Q: The target is a DUF86 domain-containing protein from Aquibium.

Target sequence: MSSTKSPVVRLLHIRHDIEAMIASVDGMADQEIVASHIHRRALERSIEIVSEAAKALPDWLRETEPKIPWKDIIGIGNLLRHEYYRIDDTTMLSILRIHLPTLLDAVGRMERRVPGTSA

Starting minibinder: QTIIREFFKELAEGEGEDEYTAETLEIFFFLLEDVDIDDPKDVRSVVKFFKAFYPDFSEEDLRELRREIREQ

Predicted complex (target, then binder):
């Protein structure tokens, strides 16, 4: 009988991907970020991966953070898998500067609620 | 043979690397295929993204990996 990834592992991957996206734009002006075609595509791919991991979390775990807009987070990953969807400049910057830091804090709280996240 | 896979295995040292490495490699292969190696802005962006995972990653590493991918 096969098993799925544990919630601990999924949260770890979400945290690492968010931290990497934030670090990748550290010290960059907003104009610099949105002007870079390759950086935008890398961020879109990373956001899709975070979205898929969030979708795979148990319902009970997402429900411990009800203020996080899980439907929007999961929905953007579904949209990004469509071949012509791209995130516009304003939305990308809001994700990077506001929404990713907020989600990172929530993931940290969720990690403390899942057995085996300490050590 | 994939020298690239061995390179990223060395860079992906640390806990949880089996699953984390696979997802990270997918992003890195995507970037390596799309980067315009002659555009300094592209190169800086990709190097900065790789350094977020592997702080010692350099522009020379990027150029070597791109050459190796093109040889495959």
């Amino acid at each position: 009988m096969s098993s799925t990834k544990s919630p601990v592992v999924r949260l770890l991957h979400i945290r690492h991907d968010i931290e990497a996206m934030i670090a990748s734009v550290d010290g960059m002006a907003d104009q610099e970020i949105v002007a870079s075609h390759i950086h935008r595509r890398a961020l879109e791919r990373s956001i899709e991966i975070v979205s898929e991991a969030a979708k795979a979390l148990p319902d009970w775990l997402r429900e411990t953070e009800p203020k996080i807009p899980w439907k929007d987070i999961i929905g953007i990953g579904n949209l990004l898998r469509h071949e012509y969807y791209r995130i516009d400049d304003t939305t990308m910057l809001s994700i990077l500067r506001i929404h990713l830091p907020t989600l990172l804090d929530a993931v940290g709280r969720m990690e403390r609620r899942v057995p085996g996240t300490s050590a | 043979q994939t020298i690239i896979r061995e390179f990223f295995k060395e860079l992906a040292e640390g806990e949880g690397e089996d699953e984390y490495t696979a997802e990270t490699l997918e992003i890195f292969f995507f970037l390596l295929e799309d980067v315009d190696i002659d555009d300094p802005k592209d190169v800086r962006s990709v190097v900065k993204f790789f350094k977020a995972f592997y702080p010692d990653f350099s522009e020379e590493d990027l150029r070597e990996l791109r050459r190796e991918i093109r040889e495959q």

A: Every structure and every effect on binding here is a computed prediction, not a measurement.

Q: The first mutant swaps Y20Q and S45K in the binder. Loop residue Y20 lies against target H13 and H16, its backbone hydrogen-bonding to H13, while S45 in helix 4 hydrogen-bonds to target S36 and H39. Is predicted binding up, down or flat?

A: Down, by a lot. The mutant has no reliable placement on the target. Lysine may be too long for the serine's hydrogen bonds, but either swap could be responsible. The starting sequence remains the working design.

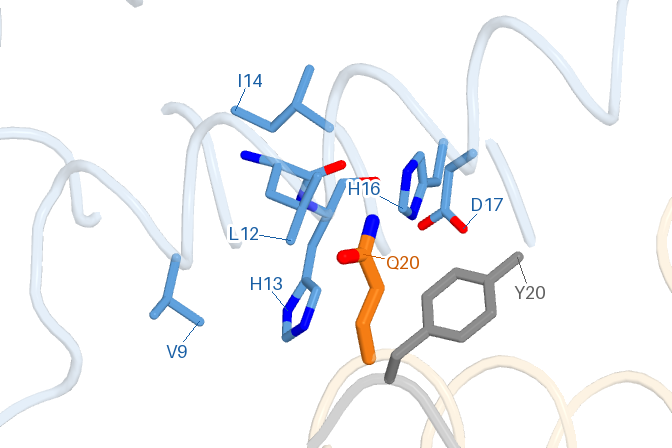
Y20Q overlaid on the earlier pose near target H13 and H16, with the old side chain gray, the new one orange and target residues blue. Dashes in these pictures mark polar contacts in a single prediction; the discussion ignores those that don't recur across predictions.

Q: Evaluate the effect of D34W and K48A on affinity. D34 in helix 3 forms a salt bridge with target R41. K48 in helix 4 touches target S24, V25 and M28 and hydrogen-bonds to the backbone of D26.

A: No discernible effect is predicted, so neither is kept. W34 rests on target I38, A48 reaches only target S24, and binder Y20 gains a hydrogen bond to target D17. The new contacts may offset the lost ones.

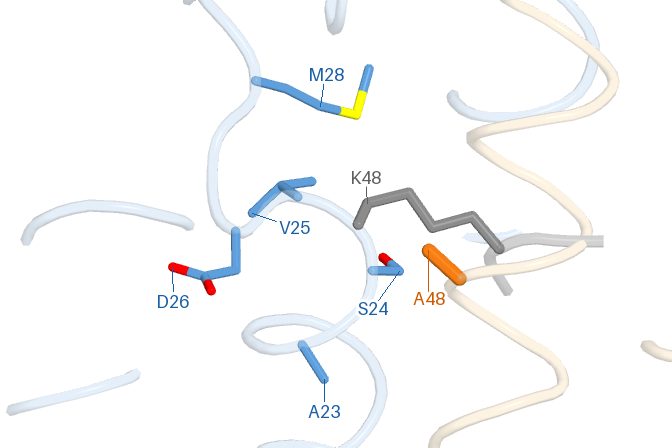
K48A beside target S24, V25, D26 and M28.

Q: In helix 4, D42 touches target I38 and F53 touches target A20. Is the D42I, F53M mutant a stronger binder than the working design?

A: No, it is predicted to be far weaker, with no dependable binding mode. Losing either the acid or the aromatic ring could be the cause.

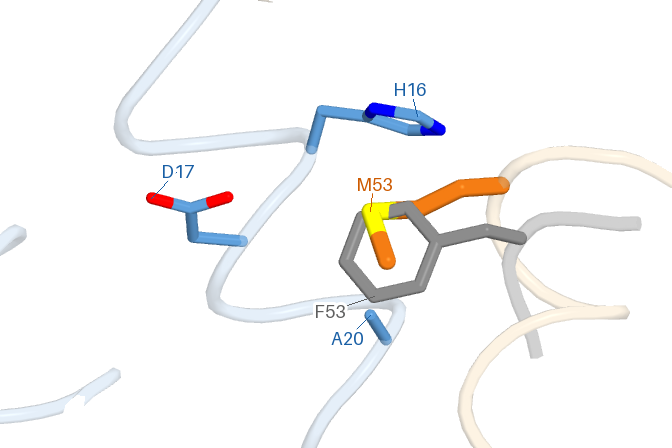
F53M near target H16, D17 and A20.

Q: Loop residue V35 only grazes target I38, which binder D42 also contacts. Up, down or flat after V35M and D42Y?

A: Predicted binding goes down, and the pose is uncertain. Tyrosine might crowd target I38, though there are no trustworthy contacts to check.

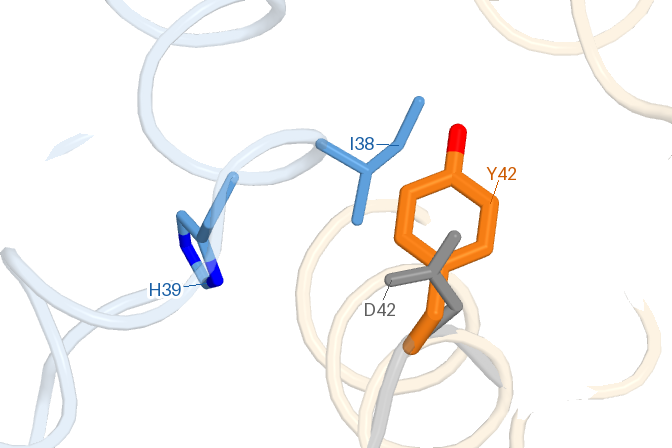
D42Y overlaid on the earlier pose beside target I38 and H39.

Q: Evaluate E19Y with F49I. E19 in helix 2 touches target K5, and F49 in helix 4 sits against target S24 and A42.

A: Predicted affinity increases, and this becomes the working design. Y19 meets target H16, and I49 nestles against target I38, H39 and A42. Binder I27 gains contact with target A42 and R45, while binder Y20 leaves target H13 and H16. The smaller, branched isoleucine may seat the helices better, but its share cannot be separated from the tyrosine's.

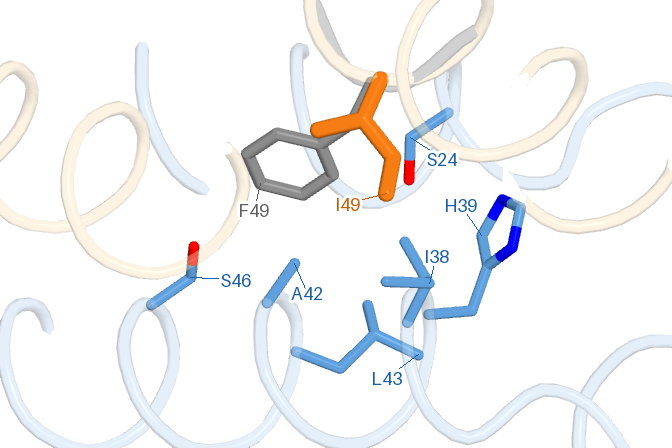
F49I among target S24, I38, H39 and A42.

Q: L31 in helix 3 touches target A42, and A52 in helix 4 touches target A20, A23 and S24. Do L31F and A52I make a stronger binder?

A: No, a much weaker one in the prediction, without a convincing pose. Both positions face small target residues, where the helices probably come too close for extra bulk.

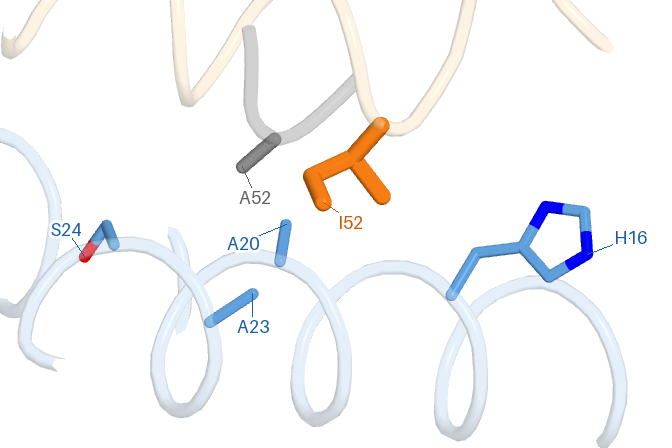
A52I facing target A20, A23 and S24.

Q: Y20 now has no lasting target contact, and F53 still touches target A20. Up, down or flat after Y20M and F53Y?

A: Up, as modelled, and both swaps join the working design. M20 makes no lasting contact either, while Y53 spans target H16 and A20, and binder F30 regains target R41. The tyrosine's wider reach is a plausible reason, though M20 could act indirectly.

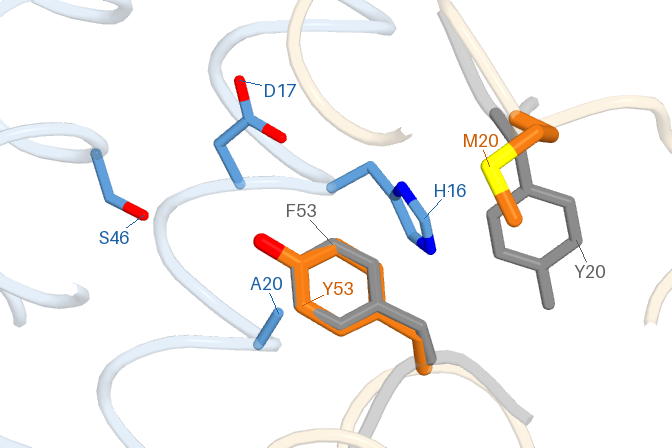
The F53Y, Y20M mutant, with target H16, D17, A20 and S46.

Q: How do E23F and S45H affect affinity? E23 in helix 3 touches target I49. S45 hydrogen-bonds to target S36 and H39 and touches I38.

A: Computed affinity decreases. F23 adds contact with target H13. H45 touches target S36, I38 and H39 but keeps only the hydrogen bond to S36, and binder I49 loses target A42. The larger histidine may nudge helix 4 out of place.

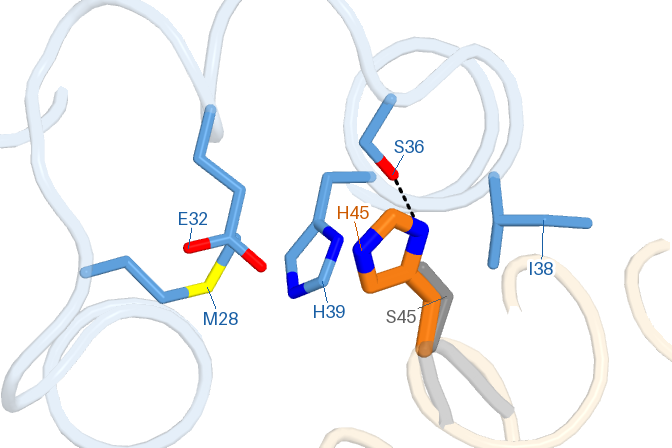
S45H beside target S36, I38 and H39.

Q: E26 in helix 3 forms a salt bridge with target R45, and binder I49 contacts target I38, H39 and A42. Is the E26R, I49L mutant stronger?

A: No, it is expected to be far weaker, and no clear pose emerges. Arginine would face another positive charge, and leucine branches differently from isoleucine. Either could hurt.

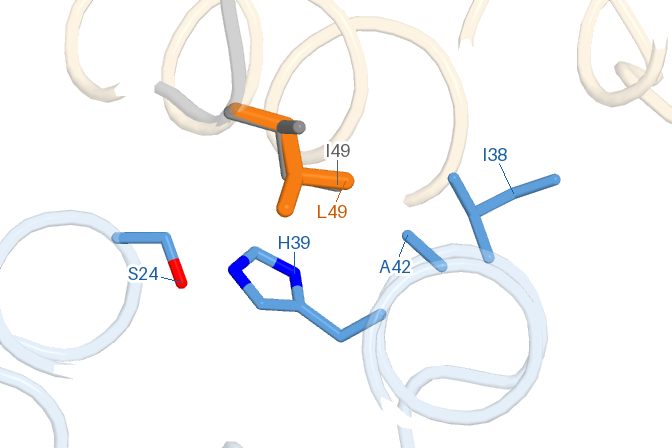
I49L among target S24, I38, H39 and A42.

Q: Binder D42 and I49 both lean on target I38. Up, down or flat after D42N and I49T?

A: Sharply down in the prediction, with the placement unresolved. One swap removes a charge and the other makes a hydrophobic side chain smaller and more polar, which may loosen the packing.

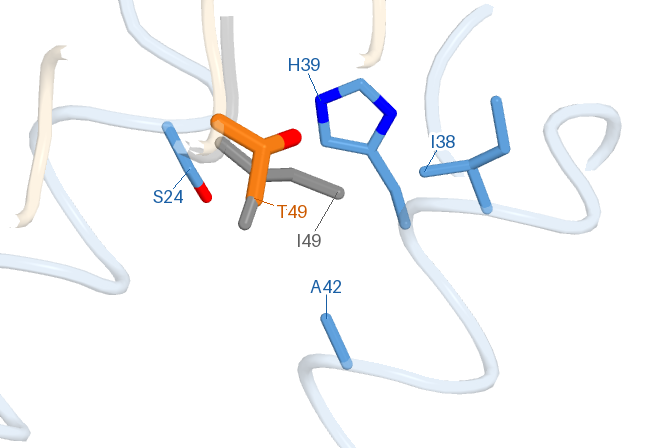
I49T near target S24, I38, H39 and A42.

Q: Evaluate D34Q and S45M, which replace the salt-bridge partner of target R41 and the hydrogen-bond partner of target S36 and H39.

A: Predicted affinity decreases greatly. Q34 touches target I38, and M45 touches target I38 and H39, but those polar links are gone. Since an earlier mutant lost D34 without net cost, the serine is the likelier loss.

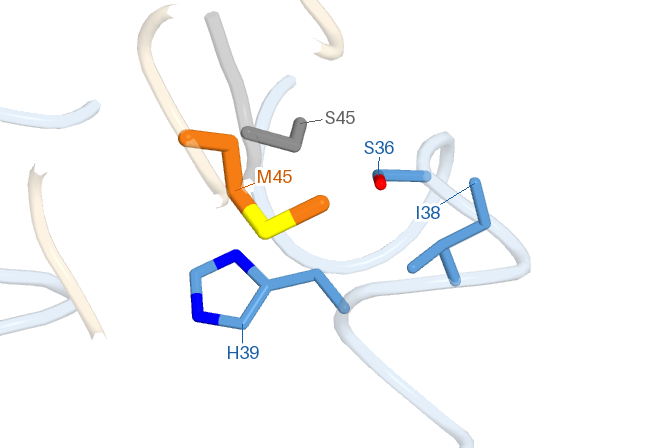
S45M beside target S36, I38 and H39.

Q: E23 rests on target I49, and D34 pairs with target R41. Is the E23R, D34R mutant stronger?

A: No, it is modelled as far weaker. R23 still touches target I49 but lies near target R10, and R34 lies near target R41. Repulsion probably outweighs a new salt bridge between binder R44 and target E32.

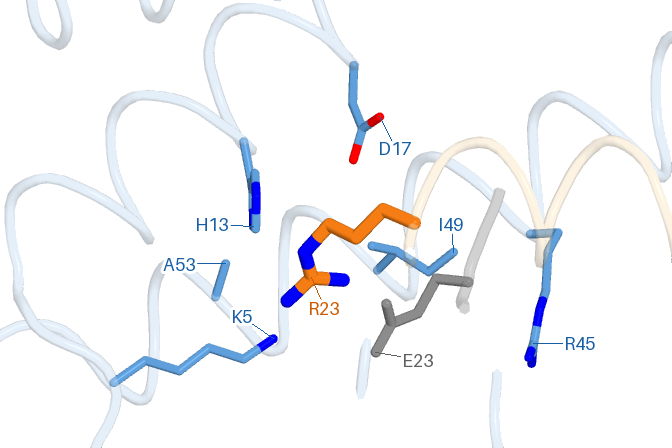
E23R with target H13, R45 and I49.

Q: T24 in helix 3 just brushes target D17, and D42 touches target I38. Up, down or flat after T24H and D42V?

A: Predicted binding is far down. H24 hydrogen-bonds to target D17, but V42 makes no consistent contact, and binder S45 loses its bonds to target S36 and H39. New hydrogen bonds elsewhere apparently cannot make up for disturbing that patch.

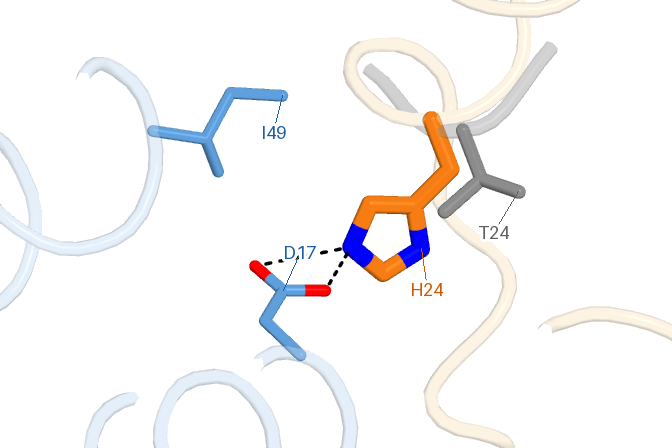
T24H near target D17 and I49.

Q: Evaluate K48M and A52Q. K48 lies along target S24, V25, D26 and M28, bonding to the D26 backbone, and A52 faces target A20, A23 and S24.

A: Computed affinity falls steeply, leaving no credible pose. K48 was replaced earlier without net cost, whereas both mutants that enlarge A52 fare badly, which suggests crowding at 52.

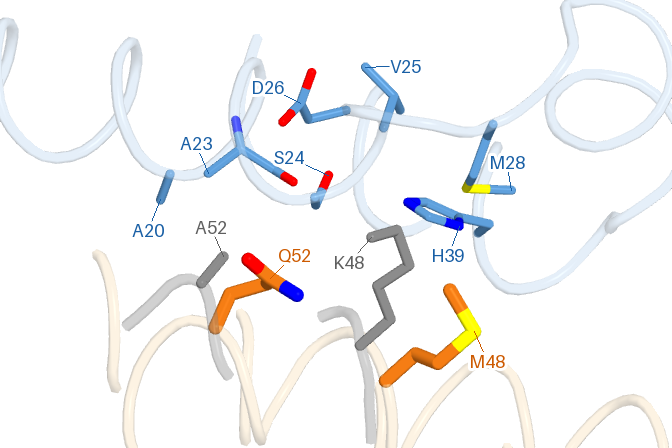
K48M and A52Q along target A20, A23, S24, D26 and M28.

Q: D34 pairs with target R41, and binder I49 fills the space by target I38, H39 and A42. Is the D34E, I49S mutant stronger?

A: No, far weaker by prediction, and its position on the target is uncertain. Glutamate preserves the charge, so lost hydrophobic packing at 49 is the likelier cause.

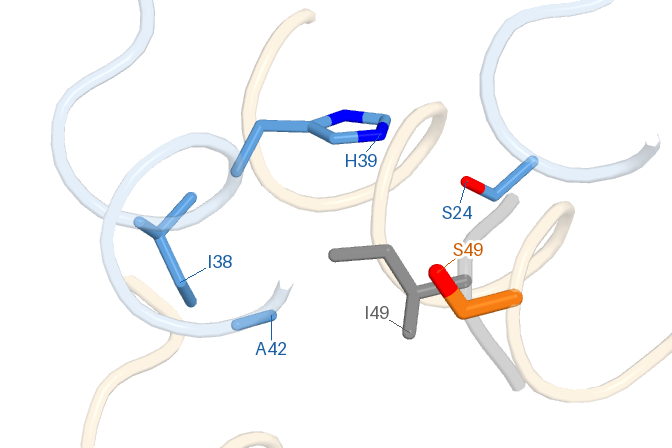
I49S among target S24, I38, H39 and A42.

Q: I49M changes that same isoleucine, and Y53W changes the ring on target H16 and A20. Up, down or flat?

A: Modelled binding drops heavily, with no settled pose. Flexible methionine may not reproduce isoleucine's shape, or tryptophan may be too large.

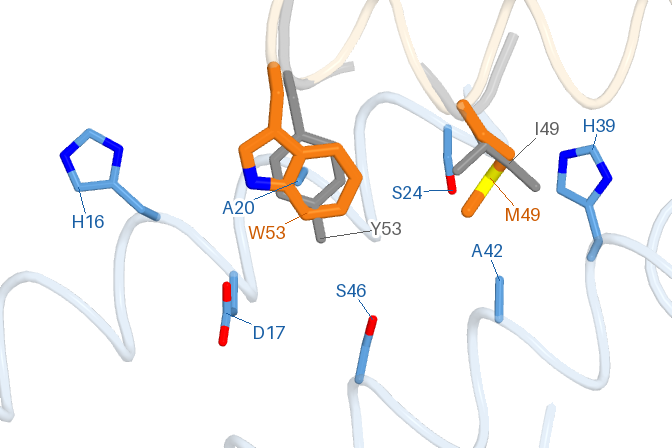
I49M and Y53W near target H16, A20, H39 and A42.

Q: Evaluate E10R and F30D. E10 in helix 1 has no regular target contact, and F30 in helix 3 lies against target R41 and R45.

A: Predicted affinity increases, and the working design takes both swaps. D30 forms salt bridges with both arginines, and binder D42 gains a hydrogen bond to target H37. Binder R10 makes no regular contact, so charge pairing at 30 is the likely, though not isolated, cause.

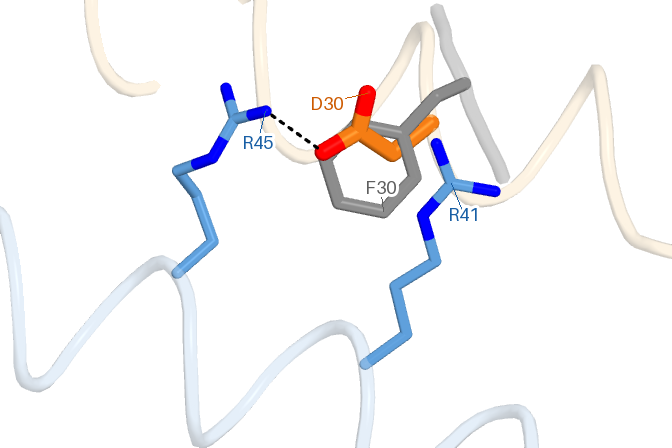
F30D beside target R41 and R45.

Q: E23 touches target I49, and D30 now bridges target R41 and R45. Is the E23L, D30A mutant stronger?

A: No, it is predicted to be weaker. L23 keeps the contact with target I49 and A30 still touches target R41, but both salt bridges from position 30 vanish, which probably explains the drop.

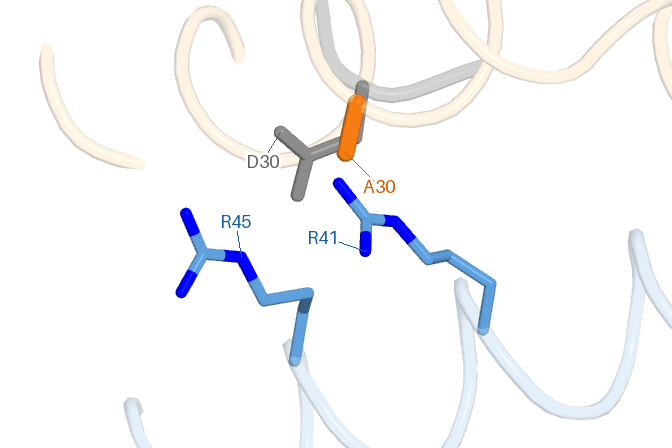
D30A beside target R41 and R45.

Q: Neither I3 in helix 1 nor L25 in helix 3 has a persistent target contact. Up, down or flat after I3E and L25V?

A: Down, as computed. The new residues also stay off the target, so contacts don't explain it. The swaps might weaken the binder's own hydrophobic packing.

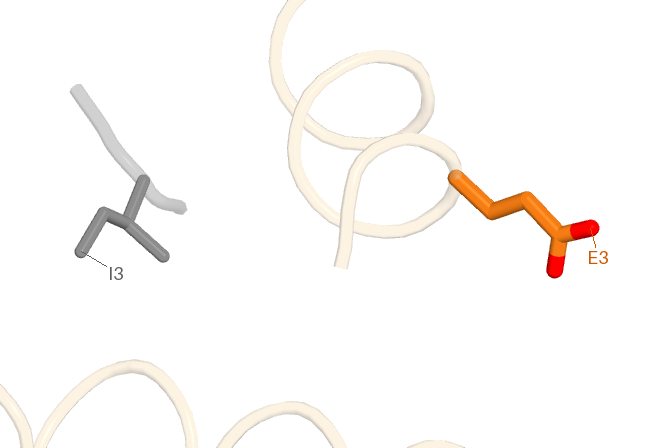
I3E with the old binder overlaid on the new pose and no target residue close enough to draw.

Q: Which design is best overall?

A: The one carrying E10R, E19Y, Y20M, F30D, F49I and F53Y. It is predicted to bind far better than the start, with a confidently modelled interface.

Final sequence: QTIIREFFKRLAEGEGEDYMTAETLEIFFDLLEDVDIDDPKDVRSVVKIFKAYYPDFSEEDLRELRREIREQ

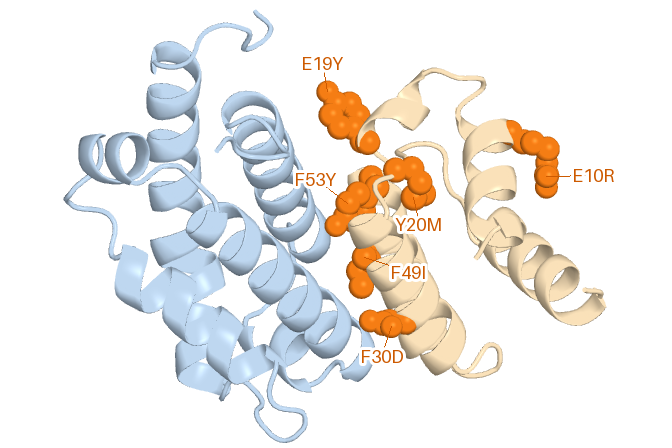
The whole final complex, with the target pale blue, the binder pale orange and side chains that differ from the start as orange spheres.

Q: What does this target want from a binder?

A: The predictions favor an interface carried by helices 3 and 4, though paired swaps leave each position's role an inference. Helix 3 does best with acids facing the target's arginines: binder E26 and D30 pair with target R45, and binder D30, E33 and D34 with target R41. Alongside them, the binder's aliphatic I27 and L31 cover target I38, A42 and I49.

On helix 4, they favor isoleucine at 49 against target I38, H39 and A42, alanine at 52 where the target comes close, and tyrosine at 53 over target H16 and A20. Aspartate at 42 and serine at 45 supply hydrogen bonds to target S36, H37 and H39, while binder K48 seems more replaceable.

They disfavor positive charges at binder positions 23, 26 and 34, extra bulk at 45 or 52, and replacing D42 or I49, even with similar residues. Hydrophobic residues away from the interface also seem worth preserving.